The target was the ferrous iron transporter FeoA-like domain-containing protein.

Target sequence: MKKGIKKLSSLATGKSAVIIEFEKDDLHIKLMEMGCVPGETVKIEKIAPLGDPISIMVAGYNLSLRKTEADHIWVEEI

Starting nanobody, numbered sequentially along the chain: EVQLVESGGGLVQAGGSLRLFCAASGFTLSDYNVAWLRQAPGKRREWVAMIFTSGGTFYADSVKDRFTISRDNAKNTVSLQMNSLKPEDTAIYFCAAFPPSGDIDEENAAHWGQGTQVTVSS

Computed backbone of the complex, before any changes:
């Protein structure tokens, strides 16, 4: 653990990270069904000018997340 | 009064085991992500293990498969079982509680324990 554990929403454009865990709520089930699972690598592709939405590459797909959704994902930056 | 207190440190021979406890008073520990960190003499503090509010866990590579972090919500504690101890595990071990909002980094800890010394002799 070089830099601690971040919220995905705190990660800058172009950075990659590994998904570690989710906030304790029902949102994680939806995220896991879309391929956002622990151990998976994500990359921040684009953050819209107002900070929302956040476009990520995960499991070979582009997904668009609201900042509030990304706030529920704990990651370790690579 | 709000406190986090570590216990269970001591001197142990290499290959031995210790169990550390982190007890909270004045607040509910199950509402927090909890981490163990350690600091060896002359070294920077490093992350050892985490347990999230979800119950998920994460370990530093150097302790993976030897250390186990767990919660006991009824006792308002988190513990760190340390097996197969090595001299390089010698350090002061700290527990820290992190709110579920924001990044988990040292500046965001809501509560810190005072630390407990673990010494592993060869």
């Amino acid at each position: 653990m070089k830099k601690g554990i971040k919220k995905l929403s705190s990660l800058a454009t172009g950075k990659s990270a590994v998904i570690i865990e989710f906030e304790k709520d029902d949102l994680h089930i939806k995220l896991m069904e879309m391929g956002c699972v622990p151990g998976e690598t994500v990359k921040i592709e684009k953050i819209a000018p107002l900070g929302d939405p956040i476009s990520i590459m995960v499991a070979g797909y582009n997904l668009s997340l609201r900042k509030t959704e990304a706030d529920h994902i704990w990651v370790e930056e690579i | 009064e709000v406190q986090l207190v570590e216990s269970g440190g001591g001197l142990v021979q290499a290959g031995g085991s210790l169990r550390l406890f982190c007890a909270a008073s004045g607040f509910t520990l199950s509402d927090y992500n909890v981490a163990w960190l350690r600091q060896a003499p002359g070294k920077r503090r490093e992350w050892v293990a985490m347990i999230f509010t979800s119950g998920g866990t994460f370990y530093a590579d150097s302790v993976k498969d030897r250390f186990t972090i767990s919660r006991d919500n009824a006792k308002n504690t988190v513990s760190l079982q340390m097996n197969s101890l090595k001299p390089e595990d010698t350090a002061i071990y700290f527990c820290a509680a992190f709110p579920p909002s924001g990044d988990i980094d040292e500046e965001n800890a809501a509560h810190w324990g005072q630390g407990t010394q673990v010494t592993v002799s060869s």

All structures described here were modelled, and the effects on binding were estimated from them without experimental testing.

## Step 1: D103F

D103F, in the binder's CDR3, weakened predicted binding relative to the starting design, which served as the baseline. Asp103 had rested against the target's Lys6 and formed hydrogen bonds with Ser10 and the backbone of Lys7. Phenylalanine has neither the charge nor the oxygen atoms suited to this polar site, which may explain why the variant could not be placed reliably on the target.

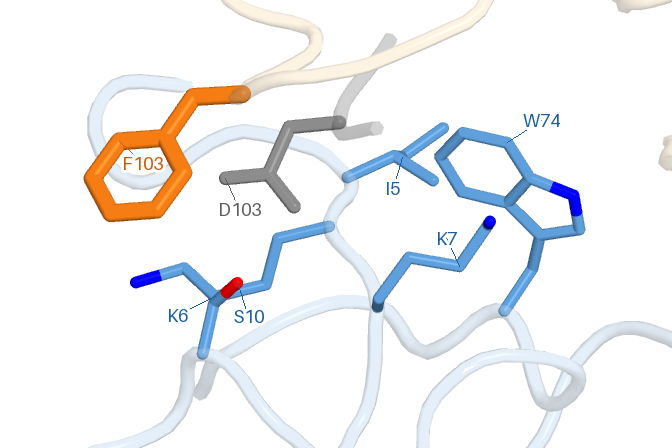
D103F near Lys6, Lys7 and Ser10, with the binder's old side chain in gray, its new one in orange and target residues in blue. Throughout, dashed lines are the polar contacts of just the one model drawn; only those that persist from model to model count as bonds in the text.

## Step 2: I104W

The neighbouring CDR3 change, I104W, was inferior to the baseline by the score. Ile104 had made a backbone-to-backbone hydrogen bond with the target's Ile5 while packing against Ile5 and Trp74. No dependable binding mode emerged with tryptophan, whose large ring may not fit where the two backbones approach so closely.

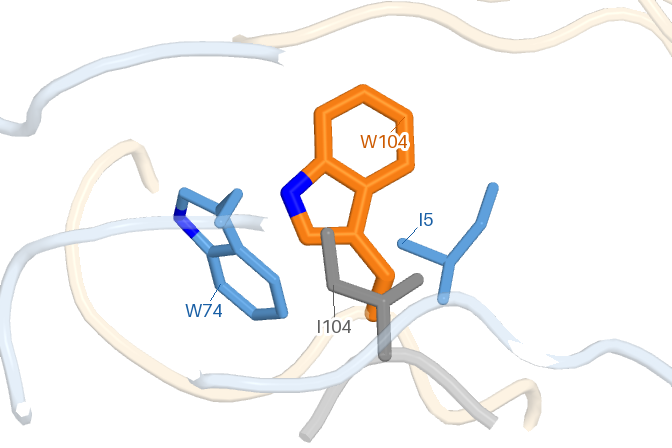
I104W beside the target's Ile5 and Trp74.

## Step 3: D103Q

With D103Q, predicted binding was weaker. Glutamine can form hydrogen bonds, but it is neutral and longer than the aspartate that had engaged the target's Lys7 backbone and Ser10. The modelled complex was uncertain, although the result suggested that polarity alone was insufficient here.

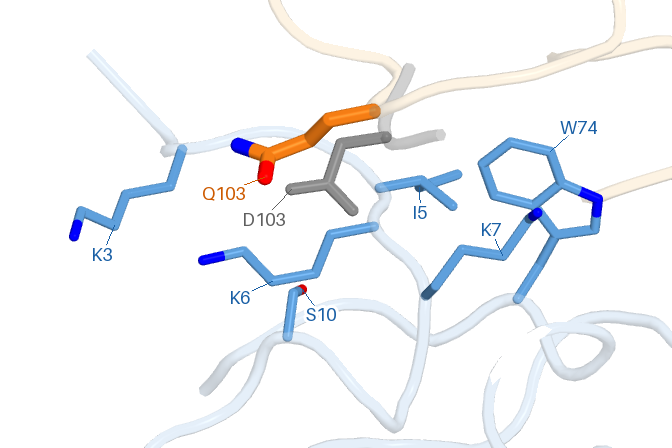
D103Q with target residues including Lys3, Lys6, Lys7 and Ser10.

## Step 4: F52V

In CDR2, F52V gave weaker predicted binding. The ring of Phe52 had lain against the target's Ile5, Ile20, Glu21 and Trp74, a largely hydrophobic patch spanning loop and strand residues. Valine is also hydrophobic but was probably too short to cover this surface, and the binder's position became uncertain.

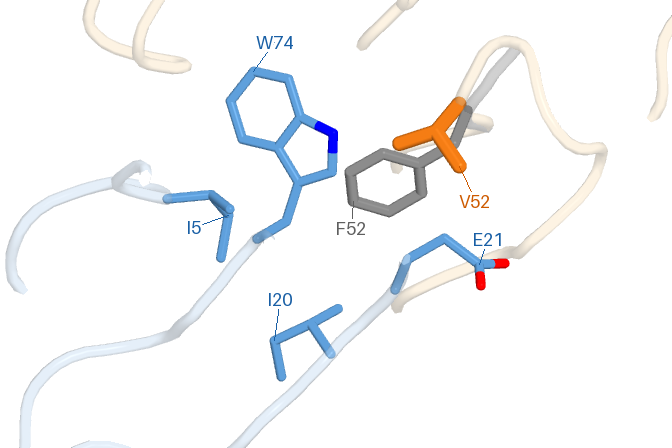
F52V, overlaid on the baseline pose, near the target's Ile5, Ile20, Glu21 and Trp74.

## Step 5: D103G

D103G proved inferior by the score. Glycine left no side chain to meet the target's Lys6 or to accept hydrogen bonds from Ser10 and the Lys7 backbone, and it may also have loosened CDR3. The variant yielded no trustworthy complex in which to separate these effects.

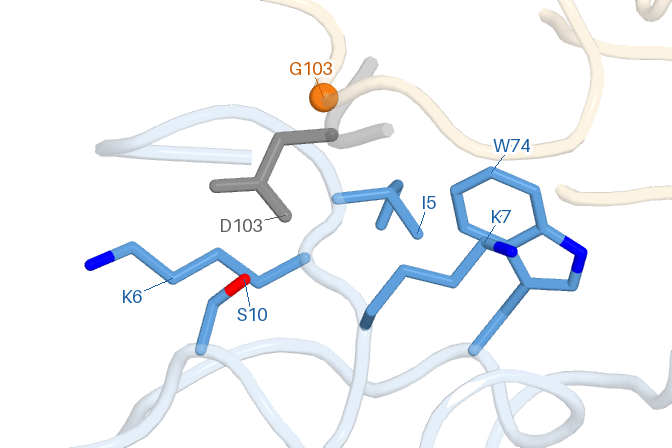
D103G, superimposed on the baseline pose, beside the target's Lys6, Lys7 and Ser10.

## Step 6: F52K

Predicted binding was weaker after F52K. Lysine replaced a flat aromatic face with a flexible chain ending in a positive charge, which would probably be costly to bury among the target's Ile5, Ile20 and Trp74. The nearby target Glu21 apparently offered too little compensation, although the new contacts could not be assigned reliably.

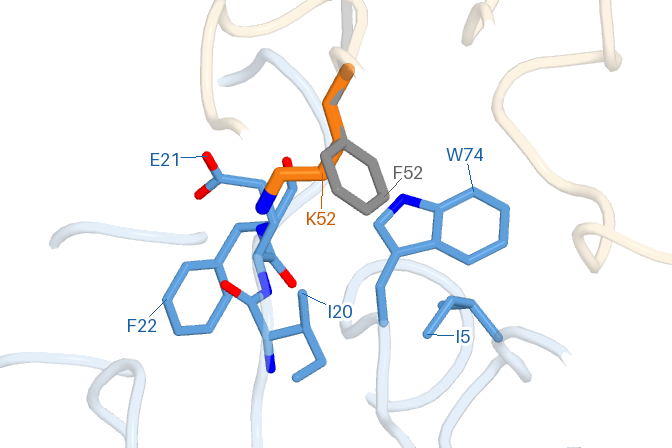
F52K, laid onto the baseline pose, with the target's Ile5, Ile20, Glu21, Phe22 and Trp74.

## Step 7: Y59V + I104Y

The pair Y59V + I104Y was inferior by the score, and the starting design remained the baseline. Tyr59 in CDR2 had only grazed the target's Met1, whereas Ile104 had sat against Ile5 and Trp74. An aromatic ring at position 104 may have crowded that site, as suspected for tryptophan. However, the variant's placement was doubtful, and neither change was tested alone.

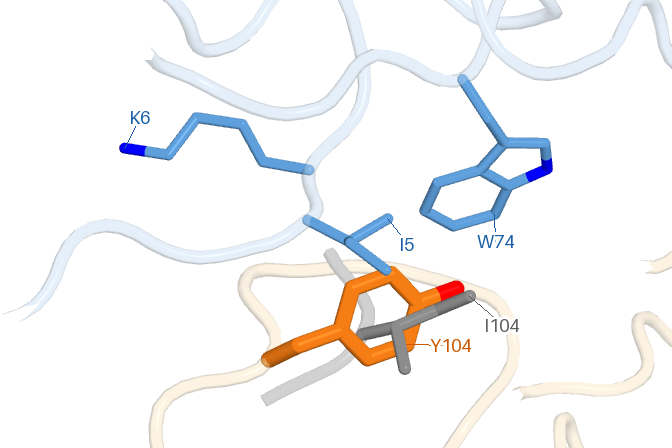
I104Y next to the target's Ile5, Lys6 and Trp74.

## Step 8: D105I

D105I, in CDR3, strengthened predicted binding and was carried into the new baseline. Asp105 had made no consistent contact with the target, and Ile105 only brushed the target's Lys3. Meanwhile, the binder's Gly56 lost its backbone hydrogen bond to the target's Glu21. These contacts did not explain the gain, though an effect on the shape of CDR3 was possible.

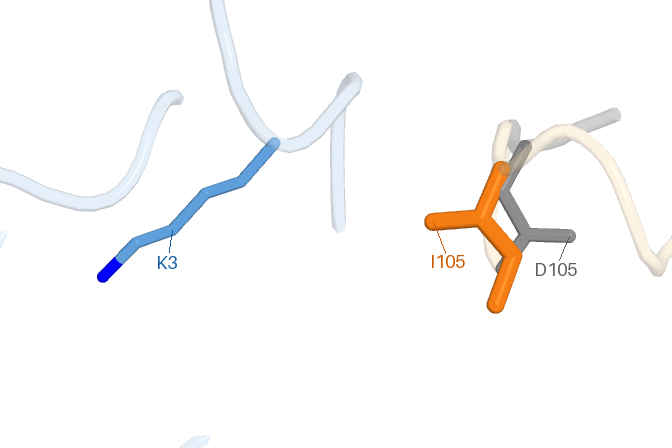
D105I and the target's Lys3.

## Step 9: F52P

F52P made predicted binding far weaker, and no credible arrangement of the complex was obtained. Proline removed the aromatic ring that had covered the target's Ile5, Ile20, Glu21 and Trp74, and its constrained backbone may have distorted CDR2. Together with the valine and lysine variants, this pointed to a need for a broad hydrophobic side chain.

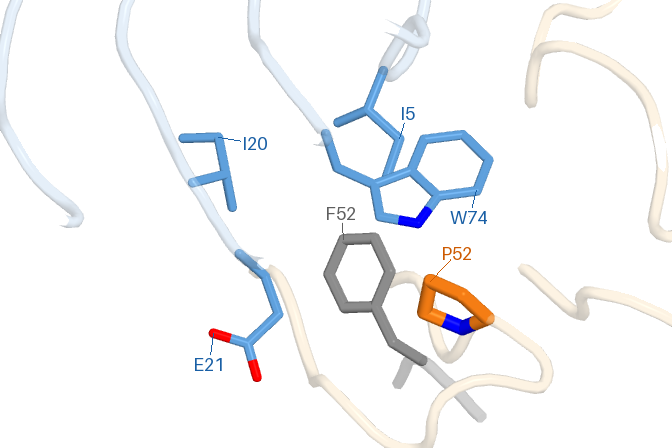
F52P among the target's Ile5, Ile20, Glu21 and Trp74.

## Step 10: D103E

By the score, D103E was inferior to the baseline. Glu103 still lay against the target's Lys6 but lacked aspartate's hydrogen bonds to Ser10 and the Lys7 backbone. Elsewhere, the binder's Pro100 lost its backbone hydrogen bond to Lys7, and its Trp47 and Phe58 lost contact with the target's Gly4 and Glu76, respectively, although its Ser54 gained packing against Glu21. Because the charge was preserved, the extra methylene group seemed enough to disturb the fit.

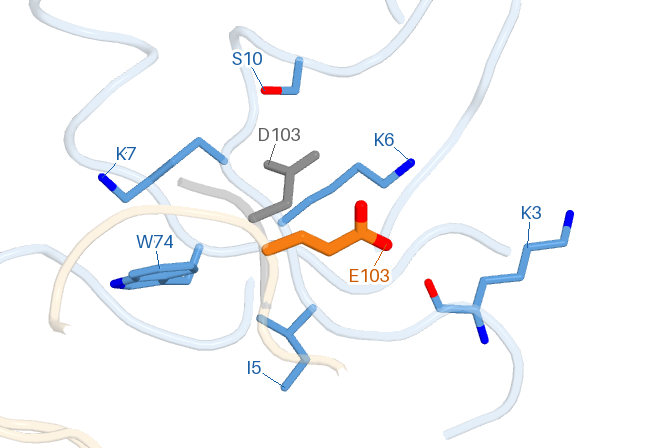
D103E in the vicinity of the target's Lys3, Lys6, Lys7 and Ser10.

## Step 11: G56Y

The CDR2 change G56Y led to weaker predicted binding. Gly56 had scarcely reached the target's Glu21, whereas Tyr56 packed against both Ile20 and Glu21. However, the binder's Phe52 lost contact with the target's Ile5, and its Pro100 lost the backbone hydrogen bond to Lys7. The added ring appeared to gain local contact at the expense of the wider interface.

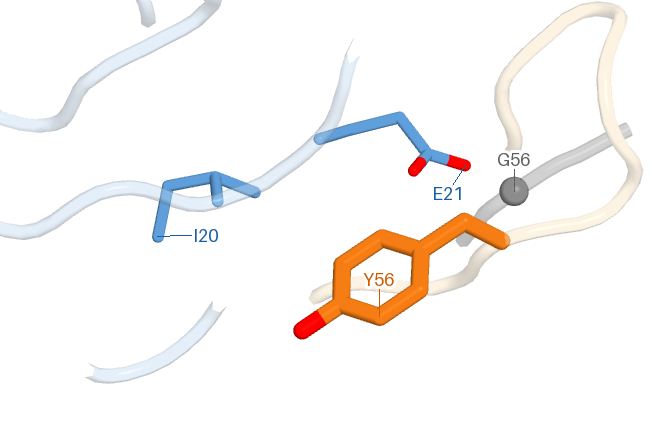
G56Y alongside the target's Ile20 and Glu21.

## Step 12: M50I + G102E

Together, M50I + G102E were superior by the score, and both joined D105I in the baseline. In CDR2, Met50 had contacted the target's Ile5, while the branched Ile50 reached Met1 as well. In CDR3, Glu102 stayed at the fringe of the target's Lys7 and Trp74, as glycine had. Broader hydrophobic packing or a favorable charge near Lys7 could have contributed, but neither change was isolated.

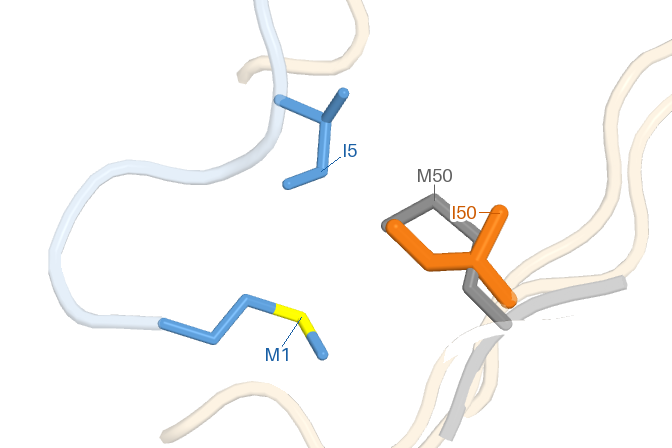
M50I with the target's Met1 and Ile5.

## Step 13: D103W

Predicted binding became much weaker with D103W. Trp103 lay against the target's Lys6 and Ser10, but the hydrogen bonds to Ser10 and the Lys7 backbone disappeared, as did the bond from the binder's Pro100 backbone to Lys7. Packing by a large ring was apparently a poor substitute for these polar interactions.

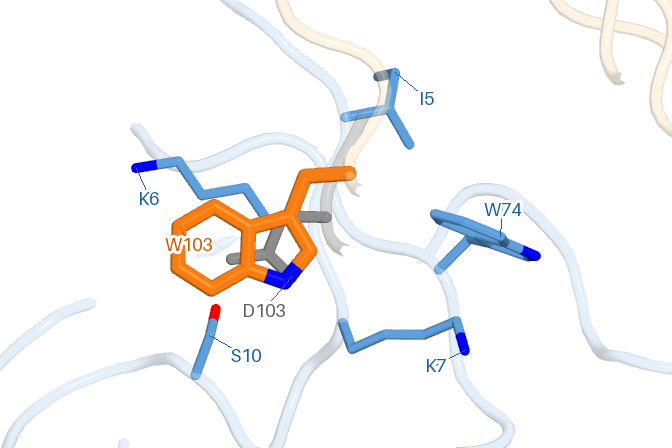
D103W close to the target's Lys6, Lys7 and Ser10.

## Step 14: S101E

S101E left predicted binding essentially unchanged and was not retained. Serine and glutamate at this CDR3 position both made only marginal contact with the target's Lys7. An opposite charge near a lysine may add little when the groups do not pair closely and remain surrounded by water.

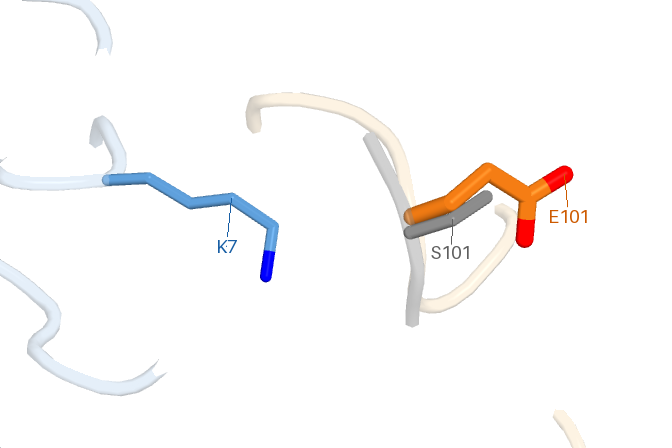
S101E near the target's Lys7.

## Step 15: G56E + E102K

The combination G56E + E102K was far inferior by the score. Unlike glycine, Glu56 pressed against the target's Glu21, bringing like charges together, and the binder's Phe52 lost its contact with Ile5. Lys102 remained peripheral to the target's Lys7 and Trp74 but reversed the charge beside a lysine-rich segment. Repulsion was plausible at either site, and their contributions could not be separated.

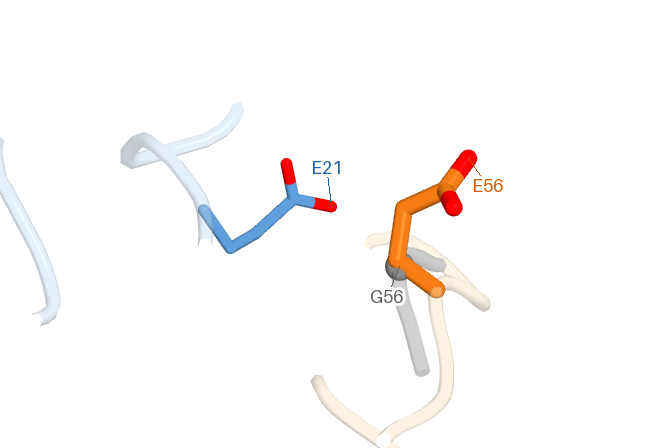
G56E beside the target's Glu21.

## Step 16: G56V + D103S

G56V + D103S produced much weaker predicted binding, with no reliable placement of the binder. Valine added branched bulk where glycine had skirted the target's Glu21, and serine removed the carboxylate that had bonded to the target's Ser10 and Lys7 backbone. Other changes at each position had been unfavorable on their own, so both may have contributed.

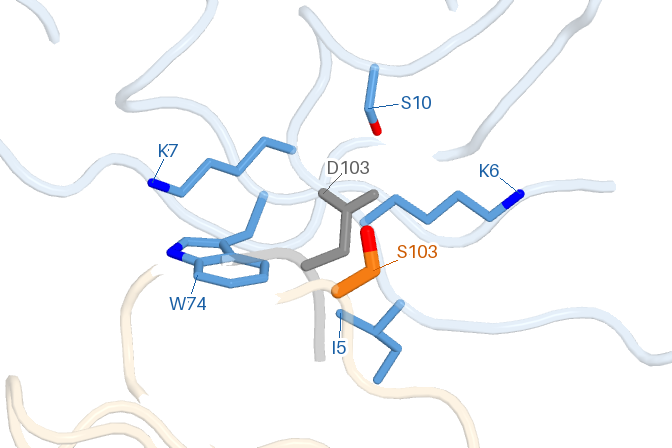
D103S with target residues including Lys6, Lys7 and Ser10.

## Step 17: I105W

After I105W, the design was far inferior by the score. In the current baseline, Ile105 packed against the target's Lys6. Tryptophan may have been too bulky to lie beside the target's N-terminal loop, although the model was too uncertain to show this. The earlier gain from isoleucine thus did not extend to every hydrophobic residue.

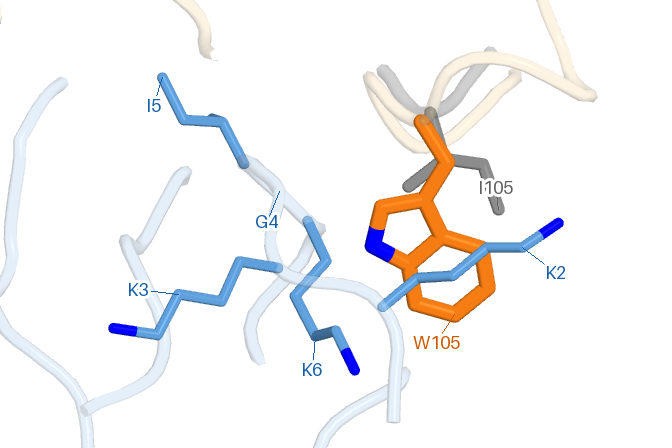
I105W along the target segment from Lys2 to Lys6.

## Step 18: S101D + D103S

Predicted binding was far weaker for S101D + D103S. Asp101, like serine, only skimmed the target's Lys7. Ser103 kept the contact with Lys6 and the hydrogen bond to the Lys7 backbone, but lacked the negative charge and the bond to the target's Ser10. Since S101E had made little difference, position 103 was the likelier cause, though D103S was never tested alone.

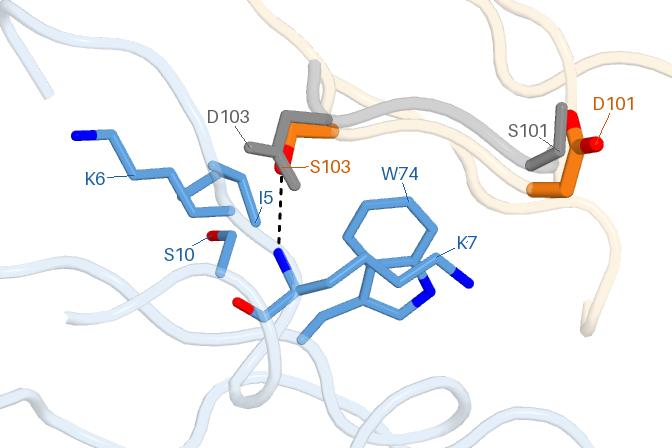
S101D + D103S near the target's Lys6, Lys7 and Ser10.

## Step 19: F58Y

With F58Y in CDR2, predicted binding was stronger, and the change was kept. Tyr58 preserved the packing of phenylalanine against the target's Met1, Ile5, Ile20 and Glu76 and added a hydrogen bond to Glu76. The gain probably arose because the hydroxyl group found a polar partner while the ring kept its place.

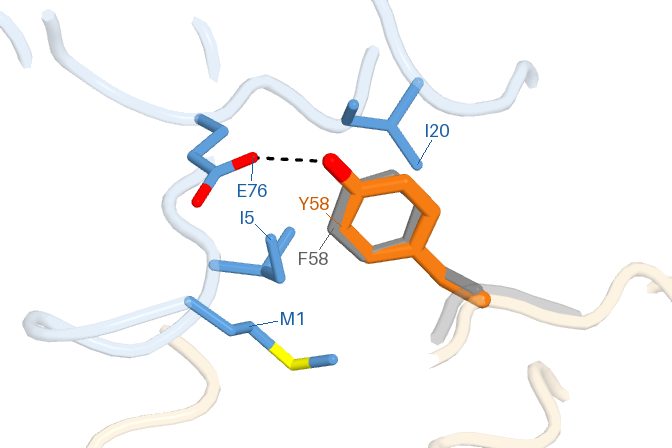
F58Y among the target's Met1, Ile5, Ile20 and Glu76.

## The resulting design and the target's preferences

The best design in the series carried M50I + F58Y + G102E + D105I. It was far superior to the starting design by the score, and its interface was modelled with confidence.

Final sequence: EVQLVESGGGLVQAGGSLRLFCAASGFTLSDYNVAWLRQAPGKRREWVAIIFTSGGTYYADSVKDRFTISRDNAKNTVSLQMNSLKPEDTAIYFCAAFPPSEDIIEENAAHWGQGTQVTVSS

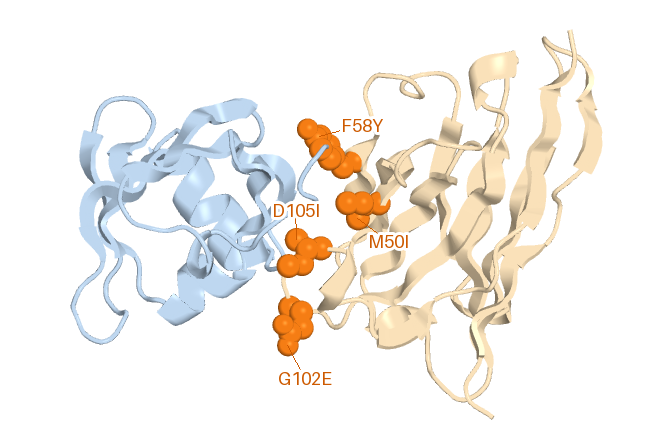
The whole final complex, with the target in pale blue, the binder in pale orange and side chains that differ from the start as orange spheres.

The predictions favored a binder that covered the hydrophobic surface around the target's Met1, Ile5, Ile20 and Trp74. Framework Trp47 and CDR2 residues Ile50, Phe52 and Tyr58 supplied this cover, with phenylalanine preferred at position 52 over valine, lysine and proline. Hydroxyl groups suited the adjoining acidic residues, the binder's Ser54 bonding to Glu21 and its Tyr58 to Glu76.

In CDR3, the predictions favored a precise fit along the target's N-terminal segment. The binder's Ile104 paired its backbone with Ile5, the Pro100 backbone bonded to Lys7, and Asp103 offered a short, acidic side chain to Ser10 and the Lys7 backbone, outperforming every replacement tried. Isoleucine was preferred at position 105, and glutamate was compatible with the peripheral positions 101 and 102, without a demonstrated benefit of its own. The models argued against replacing Asp103 or Phe52, placing large aromatic rings at positions 104 or 105, and adding a side chain at Gly56, where an acidic one would also face the like charge of the target's Glu21.